Designing a minibinder against a metal-dependent phosphohydrolase

The target is a metal-dependent phosphohydrolase from the Microgenomates group, possibly a single domain of a larger protein. Its site is largely helical, with hydrophobic patches bordered by charged side chains.

Target sequence: MSKEYEVQESQLVVATREHFTRTISEGDPVHQFFPHHVRQVEKWASRILEFYPEADREVVLLAVWLHDIGHTNKANMENHEIYSEQEARVFLPTLGLPEERIDMVAHCVRTHRCKPDALPETIEAKVLAAADSASHMTDIVYIYMLNDGISKESVLDKLERDIRDTQSIPEPLQEQLIPLQTAWRELISVFPE

Starting binder, 84 residues: SDAERRRTRRRVVKAFIKVLKLAFADYDDDINDIASEFLDAIDESDDADEAVDEFLDVLRDFREDDDISDLVDALLKLRRKLRR

Computed backbone of the complex, before any changes:
């Protein structure tokens, strides 16, 4: 059977996508591209999950749609994962999730940036973190950063961090990223100031 | 120099179109084919600006797609920077 037949949409994931969509439409999001970014994270997470049947797919997908929700206010950009975790802990109980599952999702959200003081500790959190980093190569965020006046050096540094953070994904998926990484390095390096 | 500016512009546009093709590879086959055609046209043309303008015109036909609309806007901003 194809993936379409095996993927029954979790009602919790559907409700969480609706919550994200509503929050973005009512909030003050950083950029209009956020729905595209989160769809790209979901796509990469779904691809990675095919290699790890032991991972809890529902936990990962809930975390996908919550991980950037802290960007509903531009002031949250520096620590958006902390605010996203706070929102997840407010929202998920309204869906009736048991505390243990809320903690699993919240951990994914809190650690998705792979900061030294908040590293992914579960396969689900590692999948989200890797998917998020891979998604940056397909969601055009580097162009958005350059157009916002972020320096080429800072954008290249962001790219190199994303490359590092995807080195743990399955080799066939890494191979798909190599041409993208090369193309991004060239574009960023020659991008007009 | 004018020659150096033209080489830089061509290089930037080619890099952008290549990123588009790779980033949207499994998203829409028509965009992938169009991007490949314009990469070839830029390589073969003395005036890459004309190829870019034709590529932008084709992409504008897909503007109703939110993801493509963002890409078109980004490329239009890039073109304005390159012409200054």
């Amino acid at each position: 059977m194809s993936k379409e037949y095996e993927v029954q949409e979790s009602q919790l994931v559907v409700a969480t996508r609706e919550h994200f969509t509503r929050t973005i439409s009512e909030g003050d999001p950083v950029h209009q591209f956020f729905p595209h970014h989160v769809r790209q994270v979901e796509k990469w997470a779904s691809r990675i999950l095919e290699f790890y049947p032991e991972a809890d797919r529902e936990v990962v997908l809930l975390a996908v749609w919550l991980h950037d929700i802290g960007h509903t206010n531009k002031a949250n950009m520096e620590n958006h994962e902390i605010y996203s975790e706070q929102e997840a802990r407010v929202f998920l109980p309204t869906l009736g999730l048991p505390e243990e599952r809320i903690d699993m999702v919240a951990h994914c959200v809190r650690t998705h940036r792979c900061k030294p003081d908040a590293l992914p500790e579960t396969i689900e959190a590692k999948v989200l973190a890797a998917a998020d980093s891979a998604s940056h190569m397909t969601d055009i965020v580097y162009i958005y950063m350059l157009n916002d006046g972020i320096s080429k050096e800072s954008v290249l540094d962001k790219l190199e961090r994303d490359i590092r953070d995807t080195q743990s994904i399955p080799e066939p998926l890494q191979e798909q990223l190599i041409p993208l990484q090369t193309a991004w390095r060239e574009l960023i390096s020659v991008f007009p100031e | 120099s004018d020659a150096e500016r033209r080489r830089t512009r061509r290089r930037v546009v080619k890099a952008f179109i290549k990123v588009l093709k790779l980033a949207f590879a499994d998203y829409d086959d028509d965009i992938n084919d169009i991007a490949s055609e314009f990469l070839d046209a830029i390589d073969e043309s003395d005036d890459a600006d004309e190829a870019v303008d034709e590529f932008l015109d084709v992409l504008r036909d897909f503007r109703e797609d939110d993801d493509i609309s963002d890409l078109v806007d980004a490329l239009l901003k890039l073109r304005r920077k390159l012409r200054r």

The binder's helix 1 lies along target L180, A183, L187 and V190, while helix 4 spans from target H36 and R39 to F191 and P192. All structures and changes in binding described here are predicted, not measured. Each mutant carries edits to the parent, the best binder so far, and is compared with it.

Problem 1. True or false: R11→M/K18→H/L78→I would cost the binder some predicted binding.

Solution. True, the model loses binding. M11 keeps arginine's contact with target V190 but has no charge for the salt bridge to E186. H18 only grazes target A183, and I78 leaves target F191 and P192 for I143. The lost charge pair and rearranged packing may both contribute.

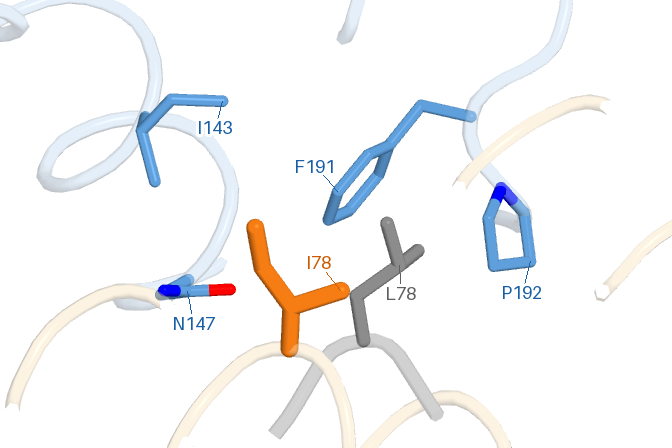
L78→I near target I143, F191 and P192, with the old side chain gray, the new one orange and target residues blue. The close-ups each come from a single predicted structure, whose polar contacts are dashed; the text counts only contacts that most of the models share.

Problem 2. What is your best estimate: does V12→L/A23→W/D70→Y strengthen, weaken or preserve binding?

Solution. Weakens, by this estimate. Yet the larger side chains all reach further: L12 adds target L187 and F191, W23 adds I140 and a hydrogen bond to the T138 backbone, and Y70 settles against H36, I140 and Y144. Binder L78 and L82 lose target P192, so the bulk may disturb helix 4.

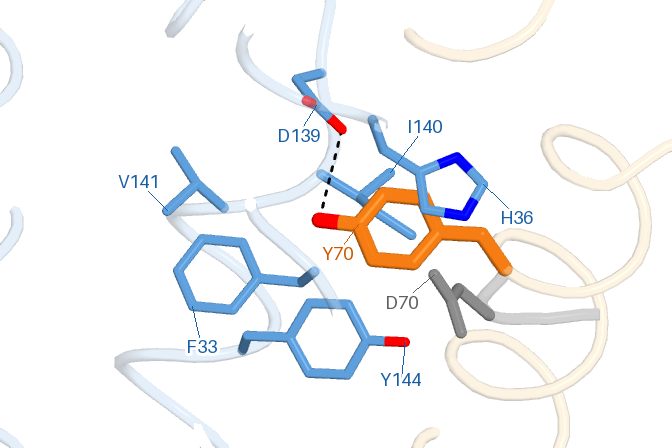
D70→Y beside target H36, D139, I140 and Y144.

Problem 3. Does R11→L/L22→V bring about stronger predicted binding than the parent's?

Solution. No, predicted binding weakens. L11 touches target E186 but cannot form a salt bridge. The pose shifts, and the shorter V22 leaves target P179 and L180 for W44, T138 and Q176. Leucine may fit the original patch better.

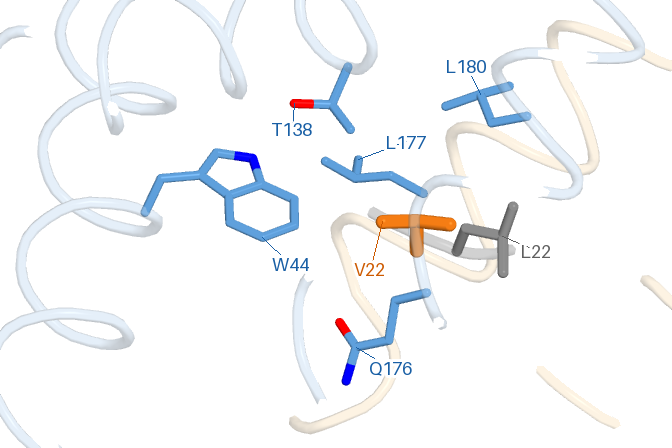
L22→V near target W44, T138 and Q176, with the old binder overlaid on the new pose.

Problem 4. Estimate whether V19→W/A23→Y/D70→K improves, impairs or maintains binding.

Solution. It likely impairs it. W19 keeps target W184 but trades A183 and L187 for D139 and I140, Y23 reaches target H36, and K70 finds no stable partner. The binder moves, and its D67 loses target H36 and R39. The rings are probably too large for the original fit.

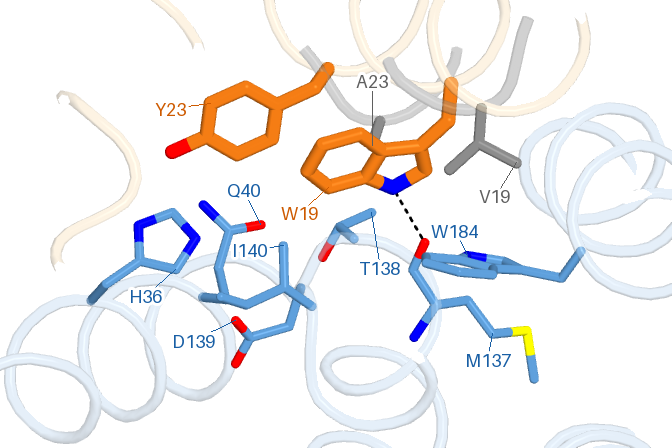
V19→W and A23→Y among target H36, T138, I140 and W184.

Problem 5. Is the A15→Q/L22→I mutant predicted to be a stronger binder?

Solution. No, it is modelled as weaker. Q15 adds a hydrogen bond to target E186, while I22 keeps L180 but loses P179. The pose changes, pulling binder V12 and L78 off target P192. The new bond apparently cannot repay that lost packing.

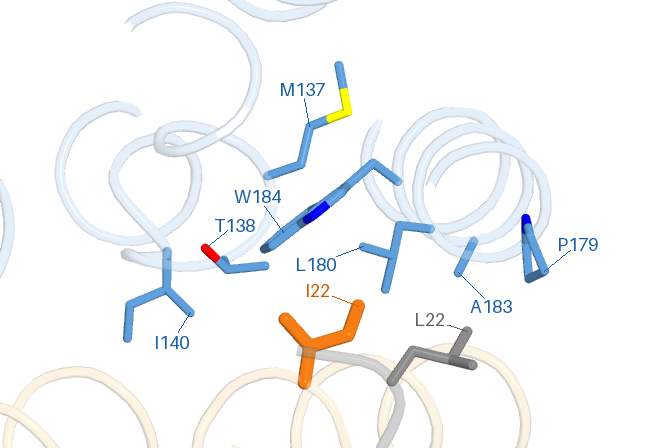
L22→I near target P179 and L180.

Problem 6. True or false: K18→W/V19→I/K81→Q would reduce predicted binding.

Solution. True, it falls in the prediction. Position 18 moves from target A183 to P179, I19 loses target L187, and the uncharged Q81 swaps target P192 for F191. Even the extra methyl group at 19 might disturb a close fit, though its effect is not isolated.

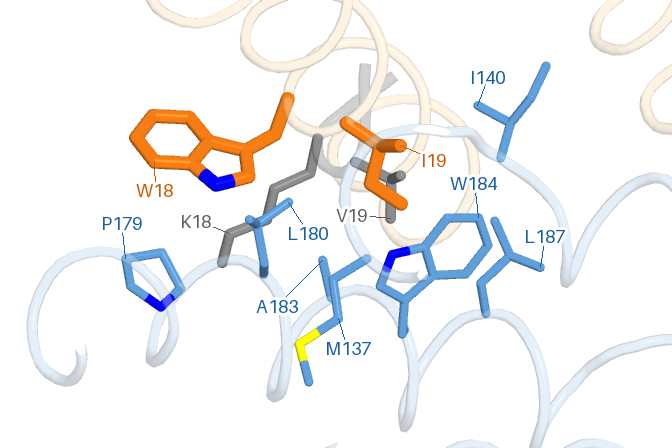
V19→I and K18→W beside target P179, A183, W184 and L187.

Problem 7. By your best estimate, does L22→Q/D67→E strengthen, weaken or preserve binding?

Solution. It weakens it greatly, by this estimate. Q22 still meets target P179 and L180, but brings a polar amide to a nonpolar patch. The longer E67 keeps the salt bridge to target R39 while losing the packing and hydrogen bond with H36. Both changes could matter, though the contacts hardly explain so large a drop.

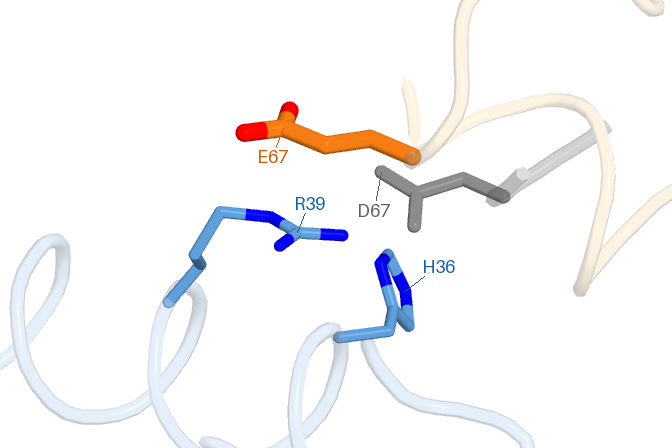
D67→E beside target H36 and R39.

Problem 8. Does D66→P/S69→L/K81→R give stronger computed binding than the parent's?

Solution. Yes, computed binding is stronger, and this becomes the parent. R81 exchanges target P192 for N147 and F191, surfaces that could suit its broad guanidinium group. Binder V12 gains target F191, and binder A74 gains Y144. P66 only brushes target R39 and L69 has no lasting contact, so any benefit from them may lie in shaping helix 4.

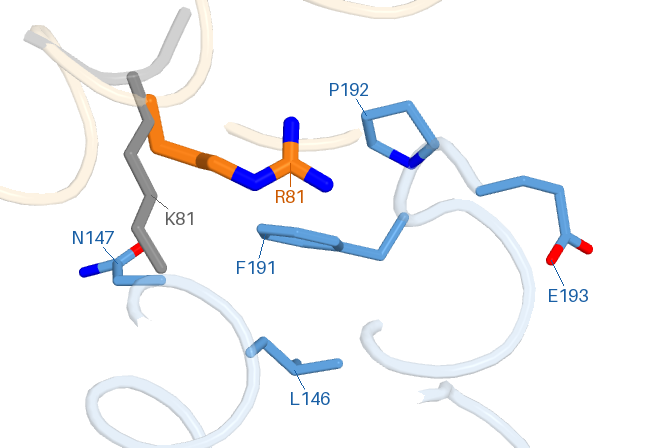
K81→R near target N147, F191 and P192, with the old binder overlaid on the new pose.

Problem 9. Estimate whether K77→S/R81→K improves, impairs or maintains binding.

Solution. It probably impairs it. The short S77 hydrogen-bonds to target N147 where lysine packed against it. K81 retains N147 but loses target F191. This hints that arginine offers more than positive charge, although the serine may share responsibility.

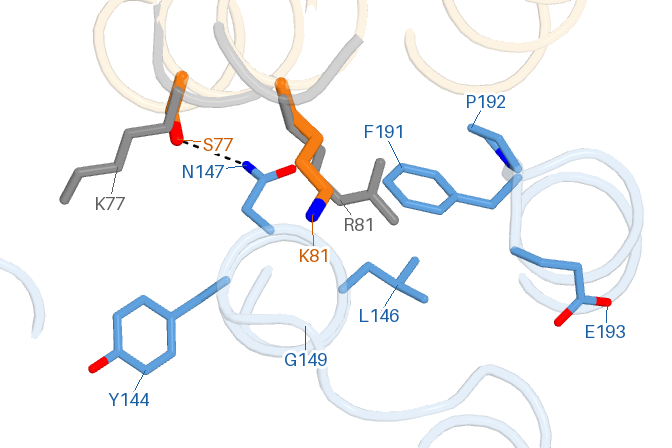
R81→K and K77→S around target N147 and F191.

Problem 10. Is V12→F/V19→L/D26→Q expected to be a stronger binder?

Solution. No, it is expected to be weaker. F12 trades target F191 for L187, which L19 and binder F16 both lose, suggesting crowding along helix 1. In the following loop, neutral Q26 gives up the salt bridge to target R47.

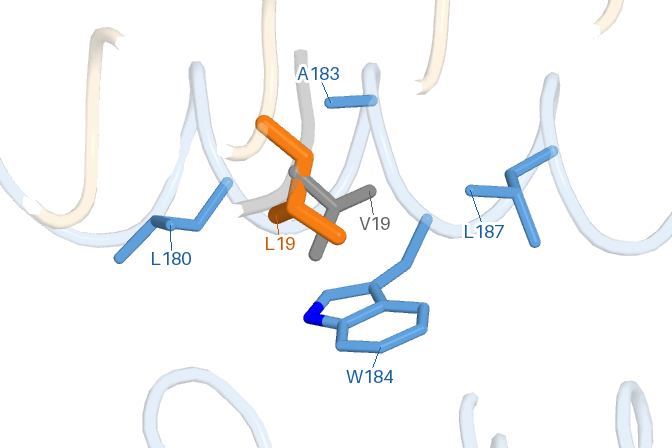
V19→L beside target A183, W184 and L187.

Problem 11. True or false: A15→M/L22→D/D67→K would cost predicted binding.

Solution. True, the predicted loss is large. The mutant cannot be placed reliably, so its contacts are unknown. Judging from the parent, M15 could crowd target L187, D22 would put a charge against P179 and L180, and K67 could repel R39.

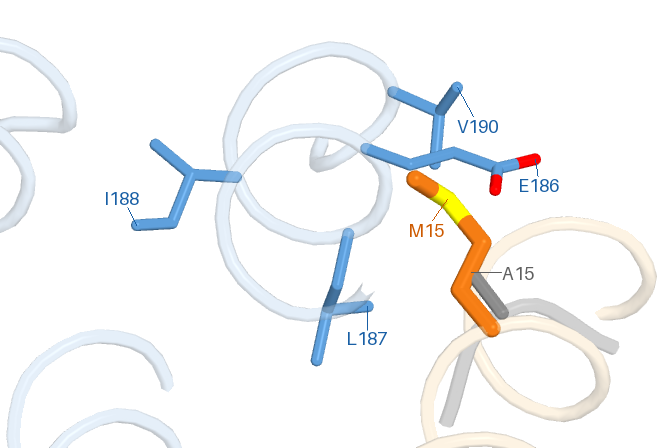
A15→M near target E186 and L187, with the mutant overlaid on the parent's pose.

Problem 12. What would you estimate: does F16→Y/K18→R strengthen, weaken or preserve binding?

Solution. Strengthens, by this estimate, so both edits are carried forward. Y16 preserves the ring's packing on target I143 and L187 and adds W184. R18 has no settled contact, where lysine skimmed target E186. Binder D70 takes over from D67 in hydrogen-bonding to target H36. Tyrosine's extra reach is a plausible cause, but is not tested alone.

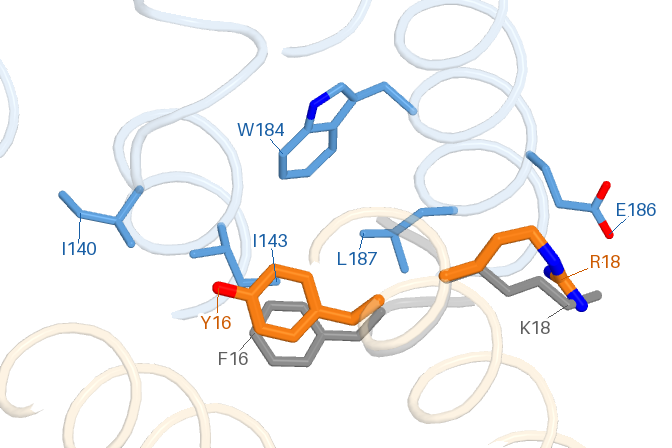
F16→Y and K18→R among target I143, W184, E186 and L187.

Problem 13. Does A35→L/L71→N lead to stronger modelled binding than the parent's?

Solution. Yes, modelled binding strengthens, making this the new parent. L35, in helix 2, has no lasting target contact, and N71 only grazes target H36 and I140, as leucine did. Elsewhere, salt bridges form from binder R18 to target E186 and binder D70 to target R39, while binder Y16 loses target W184. The benefit seems indirect, and contacts at the edited positions do not explain it.

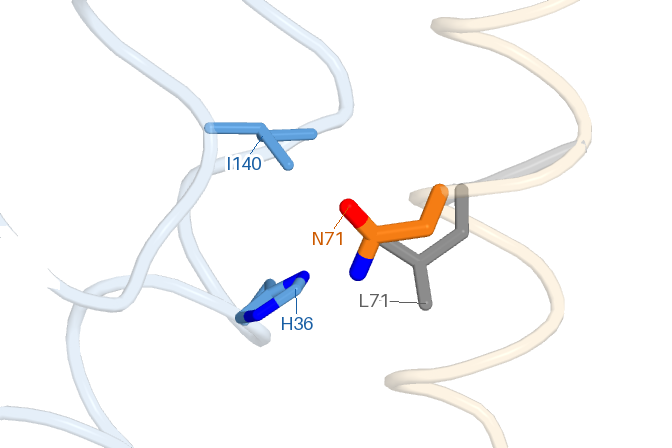
L71→N near target H36 and I140.

Problem 14. Estimate whether A23→I/K77→A/R80→A improves, impairs or maintains binding.

Solution. It likely maintains it, and the parent stays. I23 rests on target T138 as alanine did, A77 nearly loses target N147, and position 80 has no stable contact either way. These positions appear tolerant of these edits, unless gains and losses cancel.

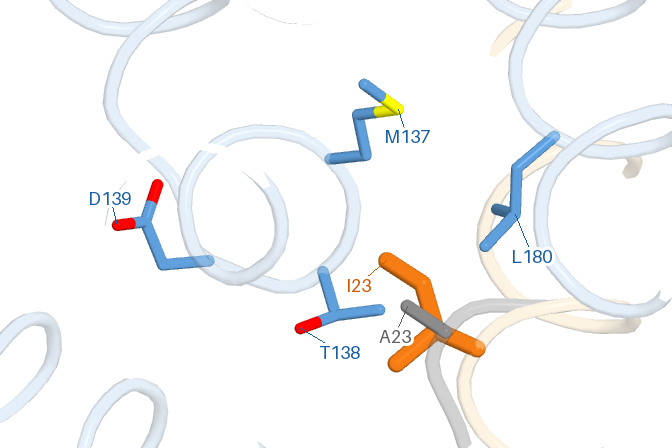
A23→I beside target T138.

Problem 15. Is the L78→Q/R81→E mutant a stronger binder in the prediction?

Solution. No, it is predicted to be far weaker. In the parent, L78 and R81 both press on target F191, and R81 hydrogen-bonds to the backbone of P192 and E193. Neither replacement holds a contact, and the pose shifts. Glutamine is less hydrophobic, and glutamate cannot donate those bonds and may be repelled by target E193.

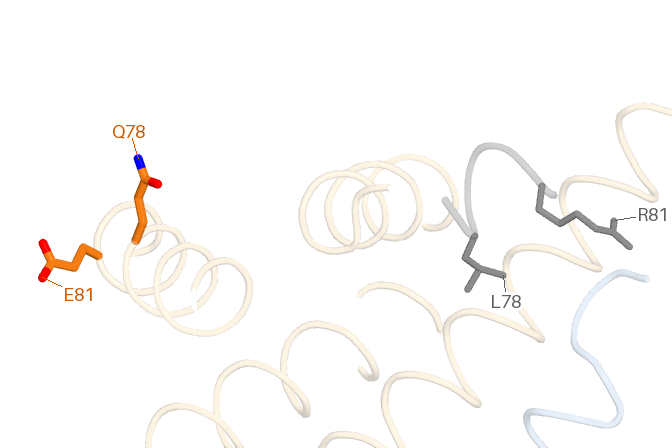
R81→E and L78→Q, with the old binder overlaid on the new pose and no target residue near enough to draw.

Problem 16. True or false: P66→D/N71→L/R81→K would lower predicted binding.

Solution. True, and the predicted drop is steep. All three edits restore starting residues. D66 loosens against target R39, L71 has no stable contact, and K81 keeps target F191 without arginine's backbone hydrogen bonds. Binder R18 and D70 also lose their salt bridges. The reversions are costly together, but their shares are unknown.

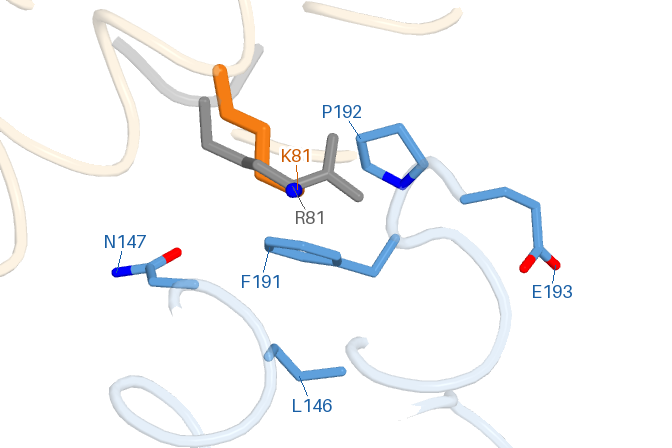
R81→K beside target F191, P192 and E193.

Problem 17. Give your best estimate: does Y27→V/D61→E strengthen, weaken or preserve binding?

Solution. Preserves it, by this estimate, and the parent is kept. Loop residue Y27 only skims target Q40 and K43, and neither V27 nor either acid at 61, in helix 3, holds a contact. The salt bridge from binder R18 to target E186 disappears, as in mutant 14, so it seems dispensable.

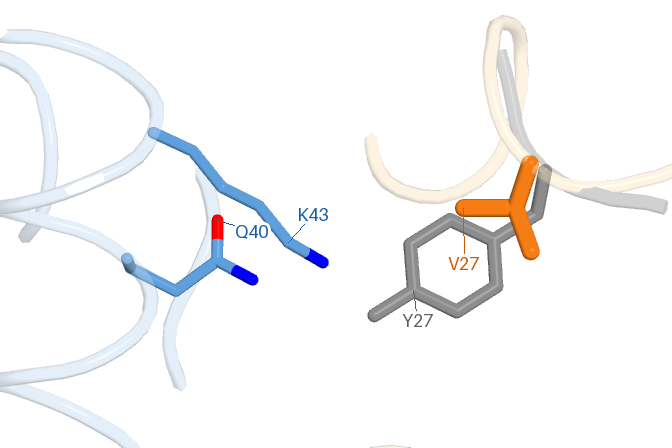
Y27→V near target Q40 and K43.

Problem 18. Does A23→L/L78→K bring stronger predicted binding than the parent's?

Solution. No, predicted binding weakens sharply. L23 adds target L180 to its T138 contact, but charged K78 loses target F191. The binder shifts, and its D26 parts from target R47. Since isoleucine is tolerated at 23 and every mutant replacing L78 fares worse, K78 is the likelier cause.

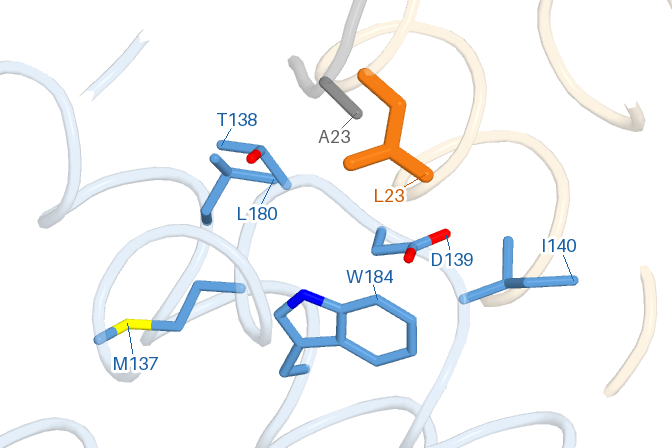
A23→L beside target T138 and L180.

The best design is mutant 13, carrying F16→Y/K18→R/A35→L/D66→P/S69→L/L71→N/K81→R. It is predicted to bind far better than the start, with a confidently modelled interface.

Final sequence: SDAERRRTRRRVVKAYIRVLKLAFADYDDDINDILSEFLDAIDESDDADEAVDEFLDVLRDFREDPDILDNVDALLKLRRRLRR

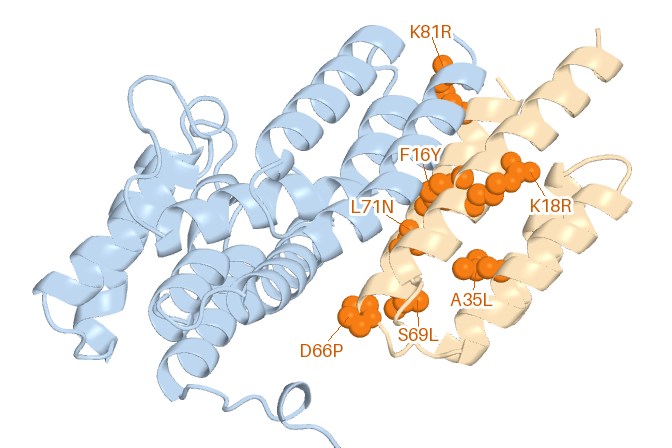
The final complex, with the target pale blue, the binder pale orange and side chains that differ from the start as orange spheres.

Although no edit is tested alone, the predictions favor a closely fitted hydrophobic face on helix 1: V12 against target V190 and F191, a small A15 and aromatic Y16 against L187, V19 against A183 and W184, and L22 against P179 and L180. On helix 4, they favor leucine at 78 and arginine at 81 around target F191, with arginine also bonding to the target backbone. Aspartates at 26, 67 and 70 suit the basic patch of target R39, K43 and R47. P66 and N71 are worth retaining, perhaps for indirect reasons, while 27, 61 and 80 appear forgiving.

The predictions disfavor larger side chains at 12, 15 and 19, aromatic rings at 23, polar or charged residues at 22 and 78, lysine at 67 or 70, and replacing R11 or R81. On this target, extra contacts are no promise of better predicted binding when they displace existing packing.